Researcher: The target is an acyl-CoA-binding protein from Comamonadaceae, and the binder is a nanobody, numbered sequentially along its chain.

Target: MSDLNTAFEAAKEAALNMSERPDNQTLLKLYGLYKQGAHGDNNEPKPGFTDFVASAKWNAWNQCKGMAQDDAKQQYIDMIQELL

Starting nanobody: EVQLQASGGGLVQAGGSLRLSCAASGRTNLIAEMAWFRQAPGKEREFVTAIDLLRGRTSYTDSVKGRFTISRDNAKNTVYLEMNSLKPEDTAVYYCATQGLYDDGSVSSPSAYSYWGQGTQVTVSS

In silico complex, binder last:
């Protein structure tokens, strides 16, 4: 379990070094998987509709609801590895 | 990690115009939103405008709607603030800021932004 958590945090750090910006759908998927892995299901209230970035992030996290945290961590790691 | 350089401020008469620039460098690939805030002497830093790099939408505080326009030059990692019909109450130091993919918070909250430029002074004389 500590090896998975170490790899998960290392993947977050590695994402800062990507050579190209992924498309926005991929960025939001990465955000959702990261939040699901780190915190579990999204139980935060939906942001105001005029807060566009917060709403997009909230929706991306919410789409991961029900996924086990360890599964989300592994998918996040795999997705970052494909982007490096 | 992200460095922001704001420029373009100056002294202008009421009714005039200015164009501010904010150039981002460093690890810019995970920027999700870029914003302008301003701080007048003796007041709290307040939200002015933001541009959403995930969906392409813009936000403005009510007092600047119709007068200010935020835009982005993707090729240069630069955002601009076109300020028209300037008023003395627009006098402030203007700061650019970025929110990364993993930052959370309201578009109008300074705490949602991890990286800040040094600011550029805008002074509007009556």
């Amino acid at each position: 379990m500590s090896d998975l958590n170490t790899a998960f945090e290392a993947a977050k750090e590695a994402a800062l070094n990507m050579s190209e910006r992924p498309d926005n759908q991929t960025l939001l998927k990465l955000y959702g998987l990261y939040k699901q892995g780190a915190h579990g299901d999204n139980n935060e209230p939906k942001p105001g509709f005029t807060d566009f970035v917060a709403s997009a992030k909230w929706n991306a996290w919410n789409q991961c609801k029900g996924m086990a945290q360890d599964d989300a961590k592994q998918q996040y790691i795999d997705m970052i590895q494909e982007l490096l | 990690e992200v460095q922001l350089q704001a420029s373009g401020g100056g002294l202008v008469q009421a009714g005039g115009s200015l164009r501010l620039s904010c150039a981002a460098s460093g690890r810019t690939n995970l920027i999700a939103e870029m914003a302008w805030f301003r701080q007048a002497p003796g007041k709290e830093r307040e939200f002015v405008t933001a541009i959403d790099l995930l969906r392409g939408r813009t936000s403005y505080t009510d007092s600047v709607k119709g007068r200010f326009t935020i835009s982005r030059d993707n090729a240069k990692n630069t955002v601009y603030l076109e300020m028209n019909s300037l008023k003395p109450e627009d006098t402030a130091v203007y700061y650019c800021a970025t929110q990364g993919l993993y930052d959370d918070g309201s578009v109008s909250s300074p705490s949602a932004y991890s990286y800040w430029g040094q600011g550029t002074q805008v002074t509007v004389s009556s």

Where is the site?

Modeller: On a mostly helical face. CDR1 meets the target's Ala15 to Arg21, CDR2 reaches its Asn24, Leu28, Phe52 and Val53, and CDR3 lies against its Tyr31, Tyr34, Tyr76 and Lys57. All structures and binding changes here are computed, not measured. Each round mutates the parent, the best nanobody so far, which only an improvement replaces.

Researcher: Do p.Ser59Thr and p.Tyr102Ser improve binding?

Modeller: No, predicted binding declines sharply. Tyr102 in CDR3 rests against the target's Lys12, Tyr31, Tyr34 and Tyr76, hydrogen-bonding to the last. Serine loses all of that. Position 59 is peripheral either way, so the missing ring is the likelier cause.

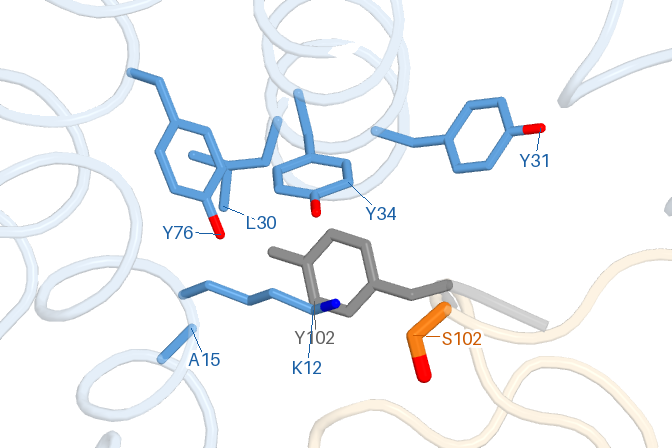
Position 102 in p.Tyr102Ser near target Tyr31, Tyr34 and Tyr76, with the old side chain gray, the new orange and target residues blue. Only one of the repeated predictions is pictured each time, with dashes for its possible hydrogen bonds; the text counts only contacts that most of the models share.

Researcher: What is your estimate for p.Leu54His with p.Ser106Asn?

Modeller: They likely impair binding severely, and no reliable pose emerges. Leu54 in CDR2 lies against the target's Asn24 and Leu28, where polar histidine may fit poorly. Ser106 only grazes target Asp51, but its replacement could contribute.

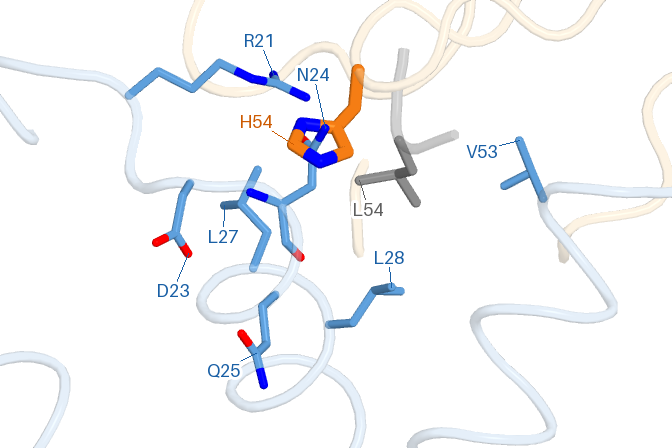
p.Leu54His overlaid on the parent's pose, near target Asn24, Leu27 and Leu28.

Researcher: Do p.Leu30Pro and p.Arg57Leu strengthen binding?

Modeller: No, it is predicted to weaken. Binder position 30 shifts from the target's Ala15 and Leu16 to its Arg21 and Leu27, and neighbouring Asn29 loses its hydrogen bonds, suggesting that proline distorts CDR1. Leu57 also gives up arginine's packing against target Phe52.

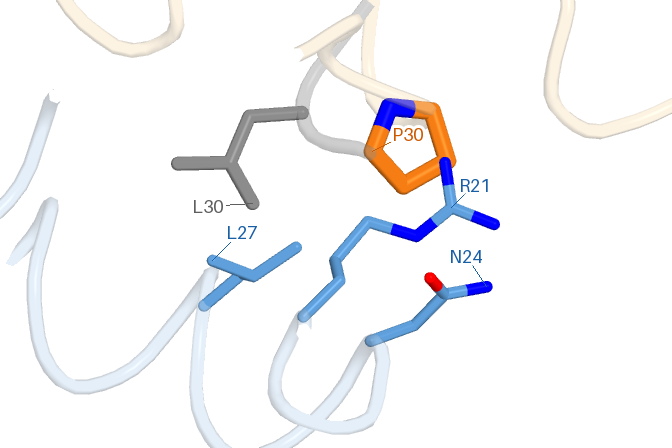
p.Leu30Pro near target Arg21, Asn24 and Leu27, with the parent overlaid on the new pose.

Researcher: Is the p.Arg27Glu, p.Tyr102Ile variant worse than the parent?

Modeller: Yes, far worse in the model, with no dependable placement. Arg27 in CDR1 touches target Leu16 and hydrogen-bonds to Asn17, while glutamate is shorter and oppositely charged. Isoleucine lacks Tyr102's ring and hydroxyl. Either could be responsible.

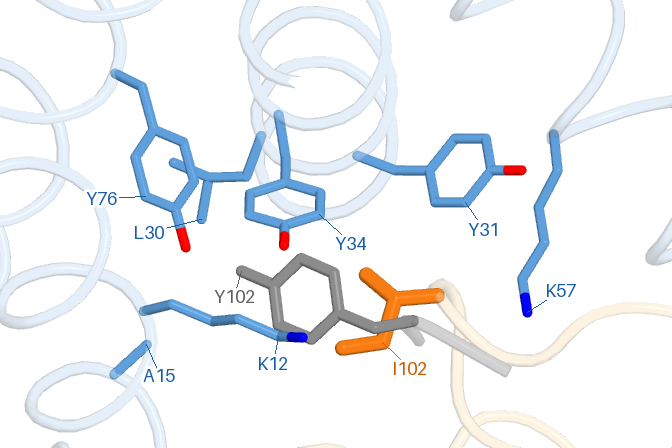
p.Tyr102Ile overlaid on the parent's pose, near target Tyr31, Tyr34 and Tyr76.

Researcher: Is binding preserved, improved or reduced by p.Arg27Glu with p.Gly105Leu?

Modeller: Greatly reduced, the model predicts, and the pose is uncertain. The charge reversal now fares badly with Tyr102 intact. However, Gly105 sits beside the target's Asp51 and Ala54, where leucine might crowd the interface or restrict CDR3.

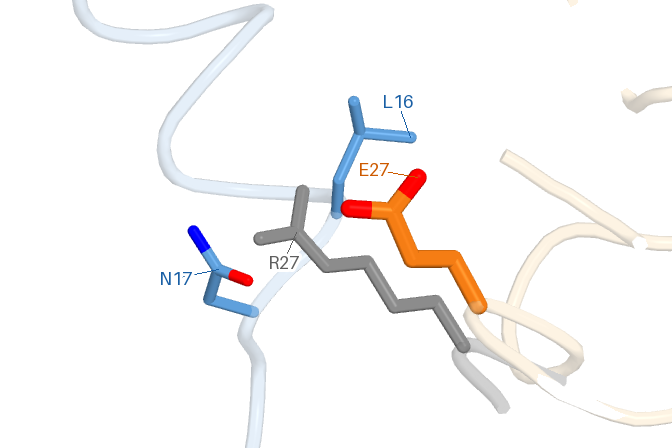
p.Arg27Glu beside target Leu16 and Asn17.

Researcher: Does binding improve with p.Asn29Ser and p.Arg57Ile?

Modeller: No, computed binding declines. Ser29 keeps the backbone hydrogen bond to target Arg21, but loses asparagine's packing there and its bond to the Met18 backbone. Ile57 still meets target Phe52, though without arginine's charge. Their effects cannot be separated.

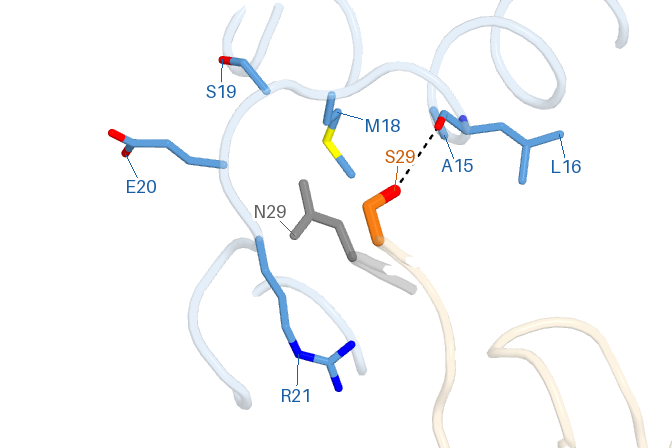
p.Asn29Ser beside target Met18, Glu20 and Arg21.

Researcher: How would you judge p.Arg27Tyr with p.Tyr102Ser?

Modeller: They likely impair binding badly, leaving no trustworthy pose. Serine again removes the ring from among the target's tyrosines, and Tyr27 may not reproduce arginine's hydrogen bond to target Asn17.

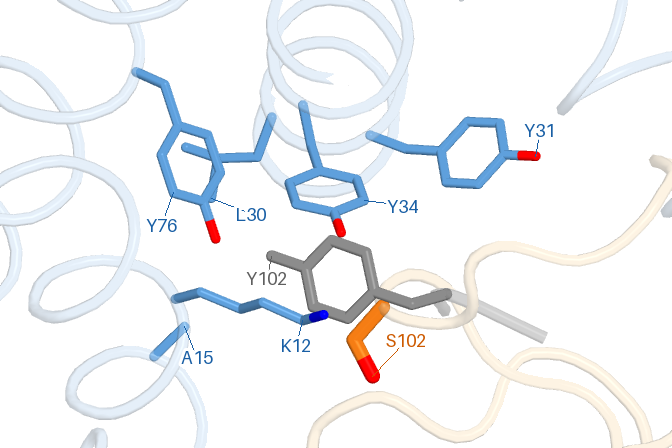
p.Tyr102Ser near target Lys12, Tyr31, Tyr34 and Tyr76.

Researcher: Is binding stronger with p.Leu30Tyr and p.Tyr102Lys?

Modeller: No, it is predicted to be much weaker, and the binder's position is unresolved. Tyrosine may be too bulky for the leucine's place against target Ala15 and Leu16. Lys102 would bring a positive charge into aromatic surroundings near target Lys12.

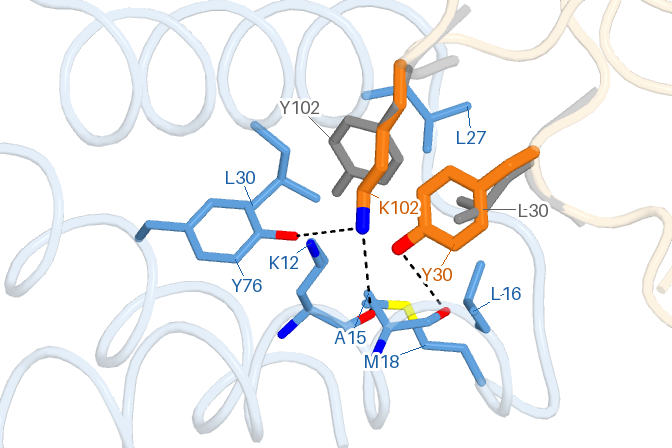
p.Leu30Tyr and p.Tyr102Lys near target Lys12, Ala15, Leu16 and Tyr76.

Researcher: Do p.Leu54Val and p.Tyr102Trp bind worse than the parent?

Modeller: Yes, worse by prediction. Val54 retains leucine's contacts with target Asn24 and Leu28. Trp102 keeps the aromatic packing and adds the target's Leu30, but loses the hydrogen bond to Tyr76. That bond may matter, or smaller valine may pack less snugly.

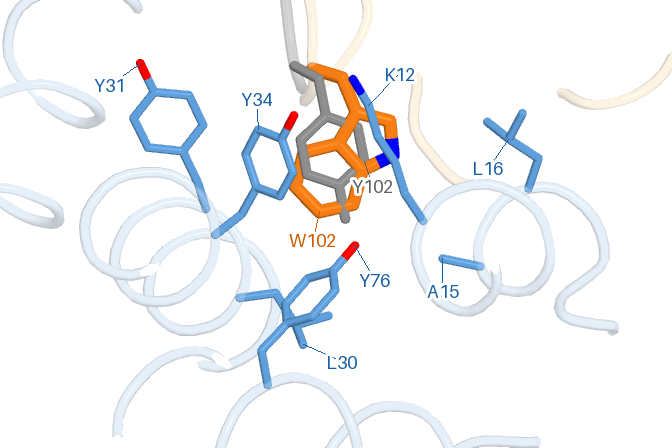
p.Tyr102Trp among target Leu30, Tyr31, Tyr34 and Tyr76.

Researcher: What happens to binding after p.Ser106Pro and p.Val107Tyr?

Modeller: It improves in the model, and this becomes the parent. Pro106, like serine, only brushes target Asp51, and Tyr107 keeps valine's packing and backbone hydrogen bond there. In CDR2, Leu54 and Arg55 gain contact with target Phe52. Proline may stiffen CDR3 and tyrosine may cover more surface, but the local contacts don't explain the gain.

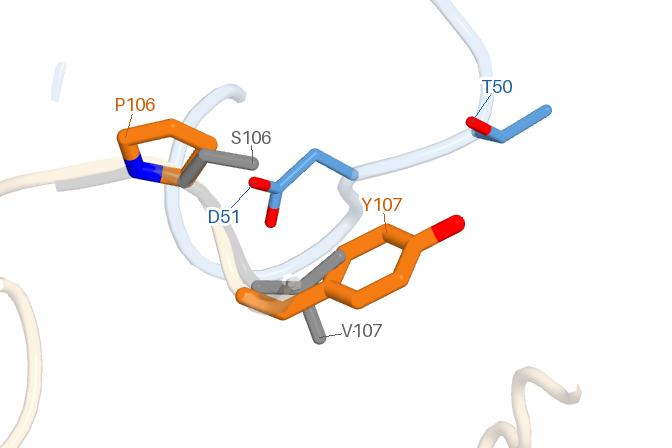
p.Val107Tyr and p.Ser106Pro beside target Thr50 and Asp51.

Researcher: Do p.Arg55Gln and p.Asp103Trp improve on this parent?

Modeller: No, predicted binding falls steeply. Gln55 only skims target Phe52, which arginine packed against, and Leu54 loses that contact too. Trp103 keeps the backbone bond to target Lys57 but removes a negative charge near that lysine. Both changes may cost something.

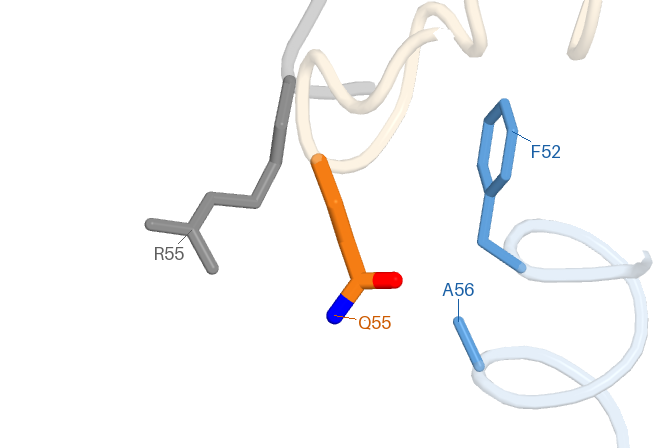
p.Arg55Gln near target Phe52 and Ala56.

Researcher: What do you expect from p.Leu101Phe with p.Asp103Glu?

Modeller: They likely maintain binding, so the parent stays. Phe101 keeps leucine's packing against target Leu27 and Tyr31 and extends it to Leu28 and Lys57. Glu103 conserves the charge, and both retain their backbone bonds to that lysine. The extra contact brings no evident gain.

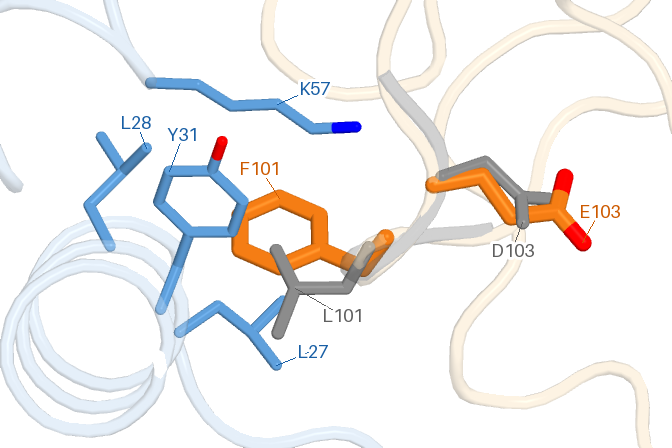
p.Leu101Phe and p.Asp103Glu near target Leu27, Leu28, Tyr31 and Lys57.

Researcher: Do p.Leu101Ile and p.Pro106Ile strengthen binding?

Modeller: No, modelled binding gets much weaker. Ile101 keeps leucine's partners and Ile106 stays marginal. Yet Tyr102 stops packing against target Tyr76, and Leu53 loses its backbone bond to target Arg21. Branching close to the backbone, or losing proline, may shift the loops.

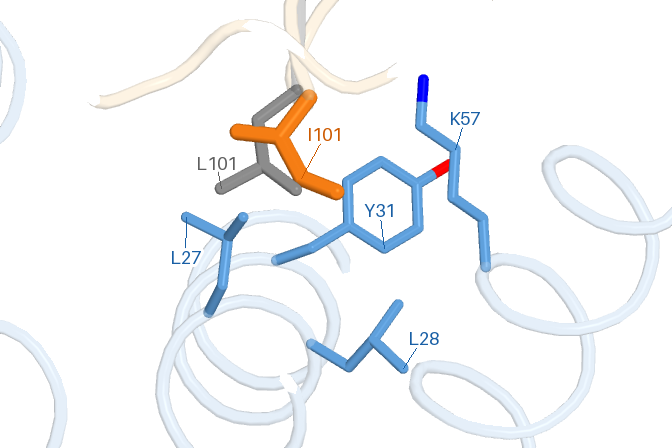
p.Leu101Ile near target Leu27, Tyr31 and Lys57.

Researcher: Is the p.Leu54Gly, p.Leu101Ser variant worse?

Modeller: Yes, predicted to be far worse, without a credible pose. In this parent, Leu54 covers target Asn24, Phe52 and Val53, while Leu101 covers Leu27 and Tyr31. Removing both probably strips away much of the hydrophobic contact.

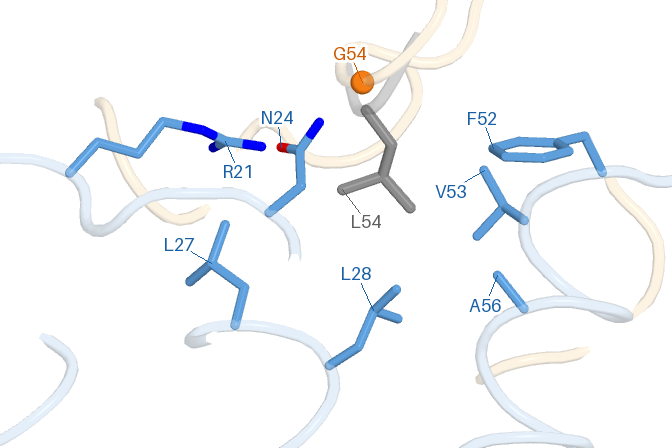
p.Leu54Gly overlaid on the parent's pose, near target Asn24, Phe52 and Val53.

Researcher: Is binding preserved with p.Leu54Ile and p.Ser59Arg?

Modeller: No, computed binding is greatly reduced. Ile54 trades the target's Phe52 and Val53 for Leu28, and Arg59 merely grazes target Thr50. Arg55 leaves target Phe52, and Gln99 loses its bond to target Lys57. New polar contacts from Asp104 and Tyr107 apparently don't compensate.

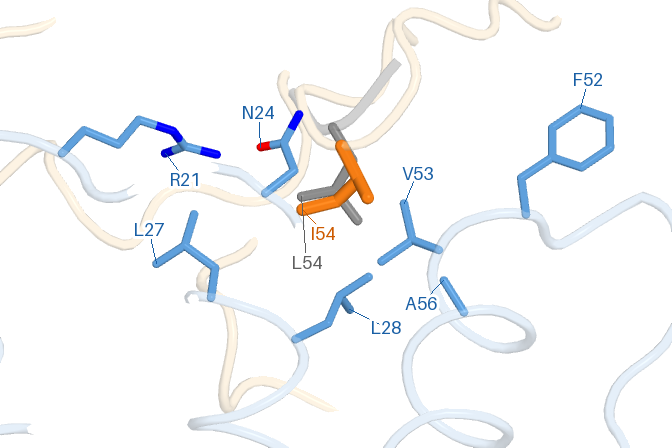
p.Leu54Ile near target Asn24, Leu28, Phe52 and Val53.

Researcher: Is binding improved by p.Leu54Trp and p.Tyr107Leu?

Modeller: No, it is expected to decline sharply. Trp54 reaches target Leu28 and Ala56 but loses Phe52 and the backbone bond to Asn24. The bonds from Leu53 to target Arg21 and Gln99 to target Lys57 also go. Tryptophan may be too large, though Leu107, while still holding target Asp51, could contribute.

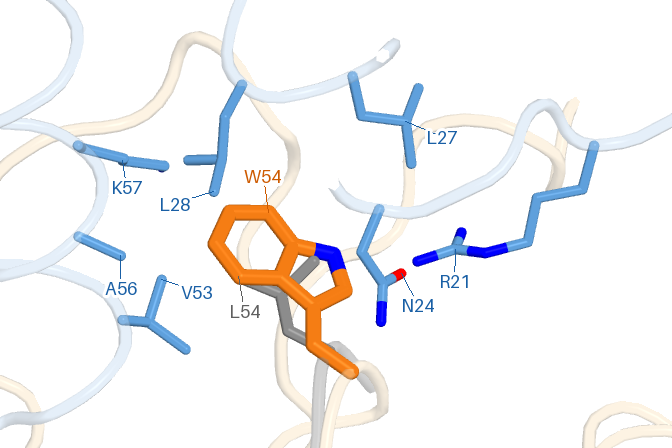
p.Leu54Trp near target Asn24, Leu28, Val53 and Ala56.

Researcher: What is your estimate for p.Asn29Ser with p.Leu54Phe?

Modeller: They likely improve binding, and both enter the parent. Phe54 keeps leucine's contacts, including the backbone bond to target Asn24, and adds Leu27 and Leu28. Ser29 packs less than asparagine but retains the bonds to target Met18 and Arg21. A flat ring bridging two hydrophobic patches is a plausible cause, though neither mutation appears alone.

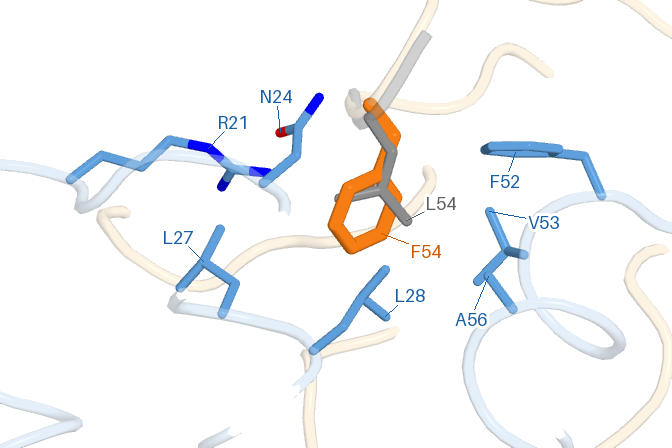
p.Leu54Phe among target Asn24, Leu27, Leu28, Phe52 and Val53.

Researcher: Do p.Arg55Thr and p.Leu101Ile strengthen binding?

Modeller: No, predicted binding gets far weaker. Thr55 still meets target Phe52, and Ile101 still meets Leu27 and Tyr31, so direct contacts explain little. As in the earlier Ile101 round, Leu53 loses its bond to target Arg21, hinting that isoleucine's shape disturbs the fit.

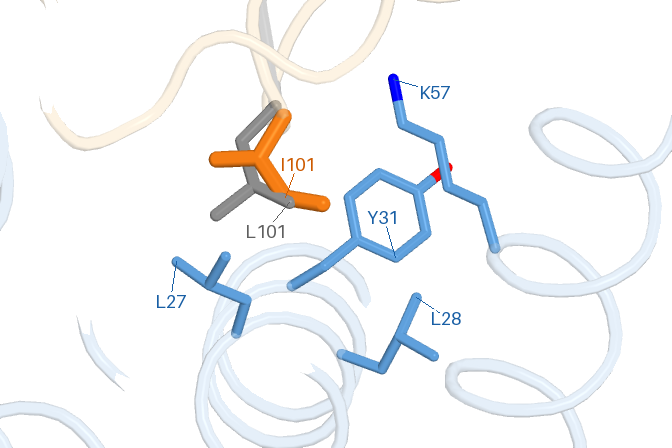
p.Leu101Ile beside target Leu27, Leu28, Tyr31 and Lys57.

Researcher: Is the p.Leu53Tyr, p.Tyr102Ser variant worse than the parent?

Modeller: Yes, much worse in the model. Tyr53 preserves the backbone bond to target Arg21. Ser102 loses the packing against target Lys12, Leu16, Tyr31 and Tyr34 and the bond to Tyr76, which probably explains the decline.

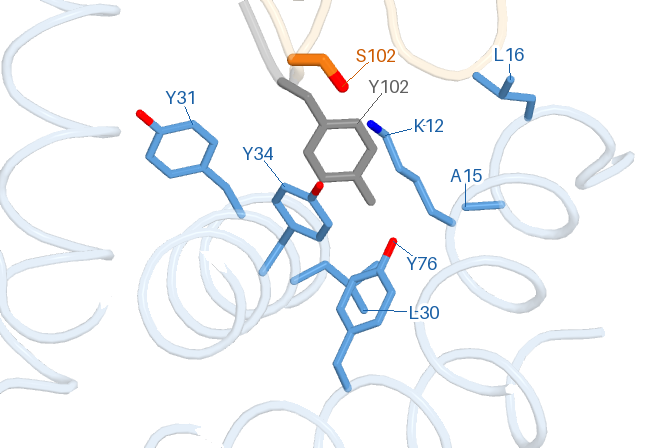
p.Tyr102Ser near target Leu16, Tyr31, Tyr34 and Tyr76.

Researcher: Which design is best overall?

Modeller: The one carrying p.Asn29Ser, p.Leu54Phe, p.Ser106Pro and p.Val107Tyr. It has a confidently modelled interface and is predicted to bind far better than the start.

Final nanobody: EVQLQASGGGLVQAGGSLRLSCAASGRTSLIAEMAWFRQAPGKEREFVTAIDLFRGRTSYTDSVKGRFTISRDNAKNTVYLEMNSLKPEDTAVYYCATQGLYDDGPYSSPSAYSYWGQGTQVTVSS

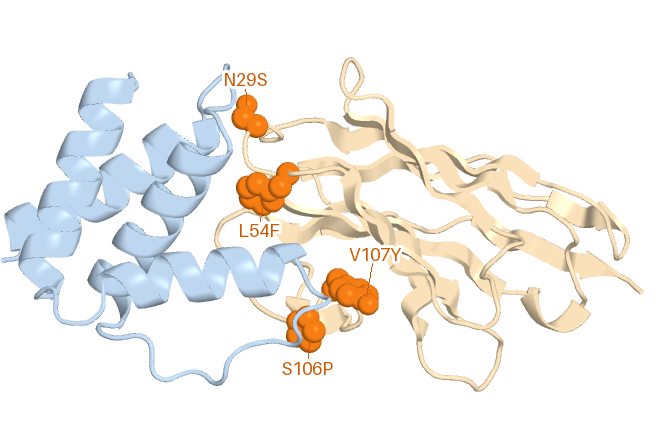
The final complex, with the target pale blue, the binder pale orange and side chains that differ from the start as orange spheres.

Researcher: What does this target want from a binder?

Modeller: The predictions favor hydrophobic anchors of particular shapes, although paired mutations make individual roles inferences. Binder position 102 suits tyrosine, with its ring among the target's tyrosines and its hydroxyl available to Tyr76. Position 54 suits phenylalanine, spanning target Leu27, Leu28, Phe52 and Val53. Position 101 takes leucine or phenylalanine against target Tyr31, and position 30 suits leucine against target Ala15 and Leu16.

Around these, the predictions favor Arg27 near target Glu13 and Asn17, Arg55 and Arg57 against target Phe52, an acidic residue at 103, and Pro106 with Tyr107 beside target Asp51. The best design also keeps backbone hydrogen bonds to target Arg21, Asn24 and Lys57, and a salt bridge from Asp104 to target Lys35.

They argue against replacing Tyr102, reversing the charge at 27, and putting proline at 30 or isoleucine at 101. At 54, they disfavor small, polar or beta-branched residues, and tryptophan.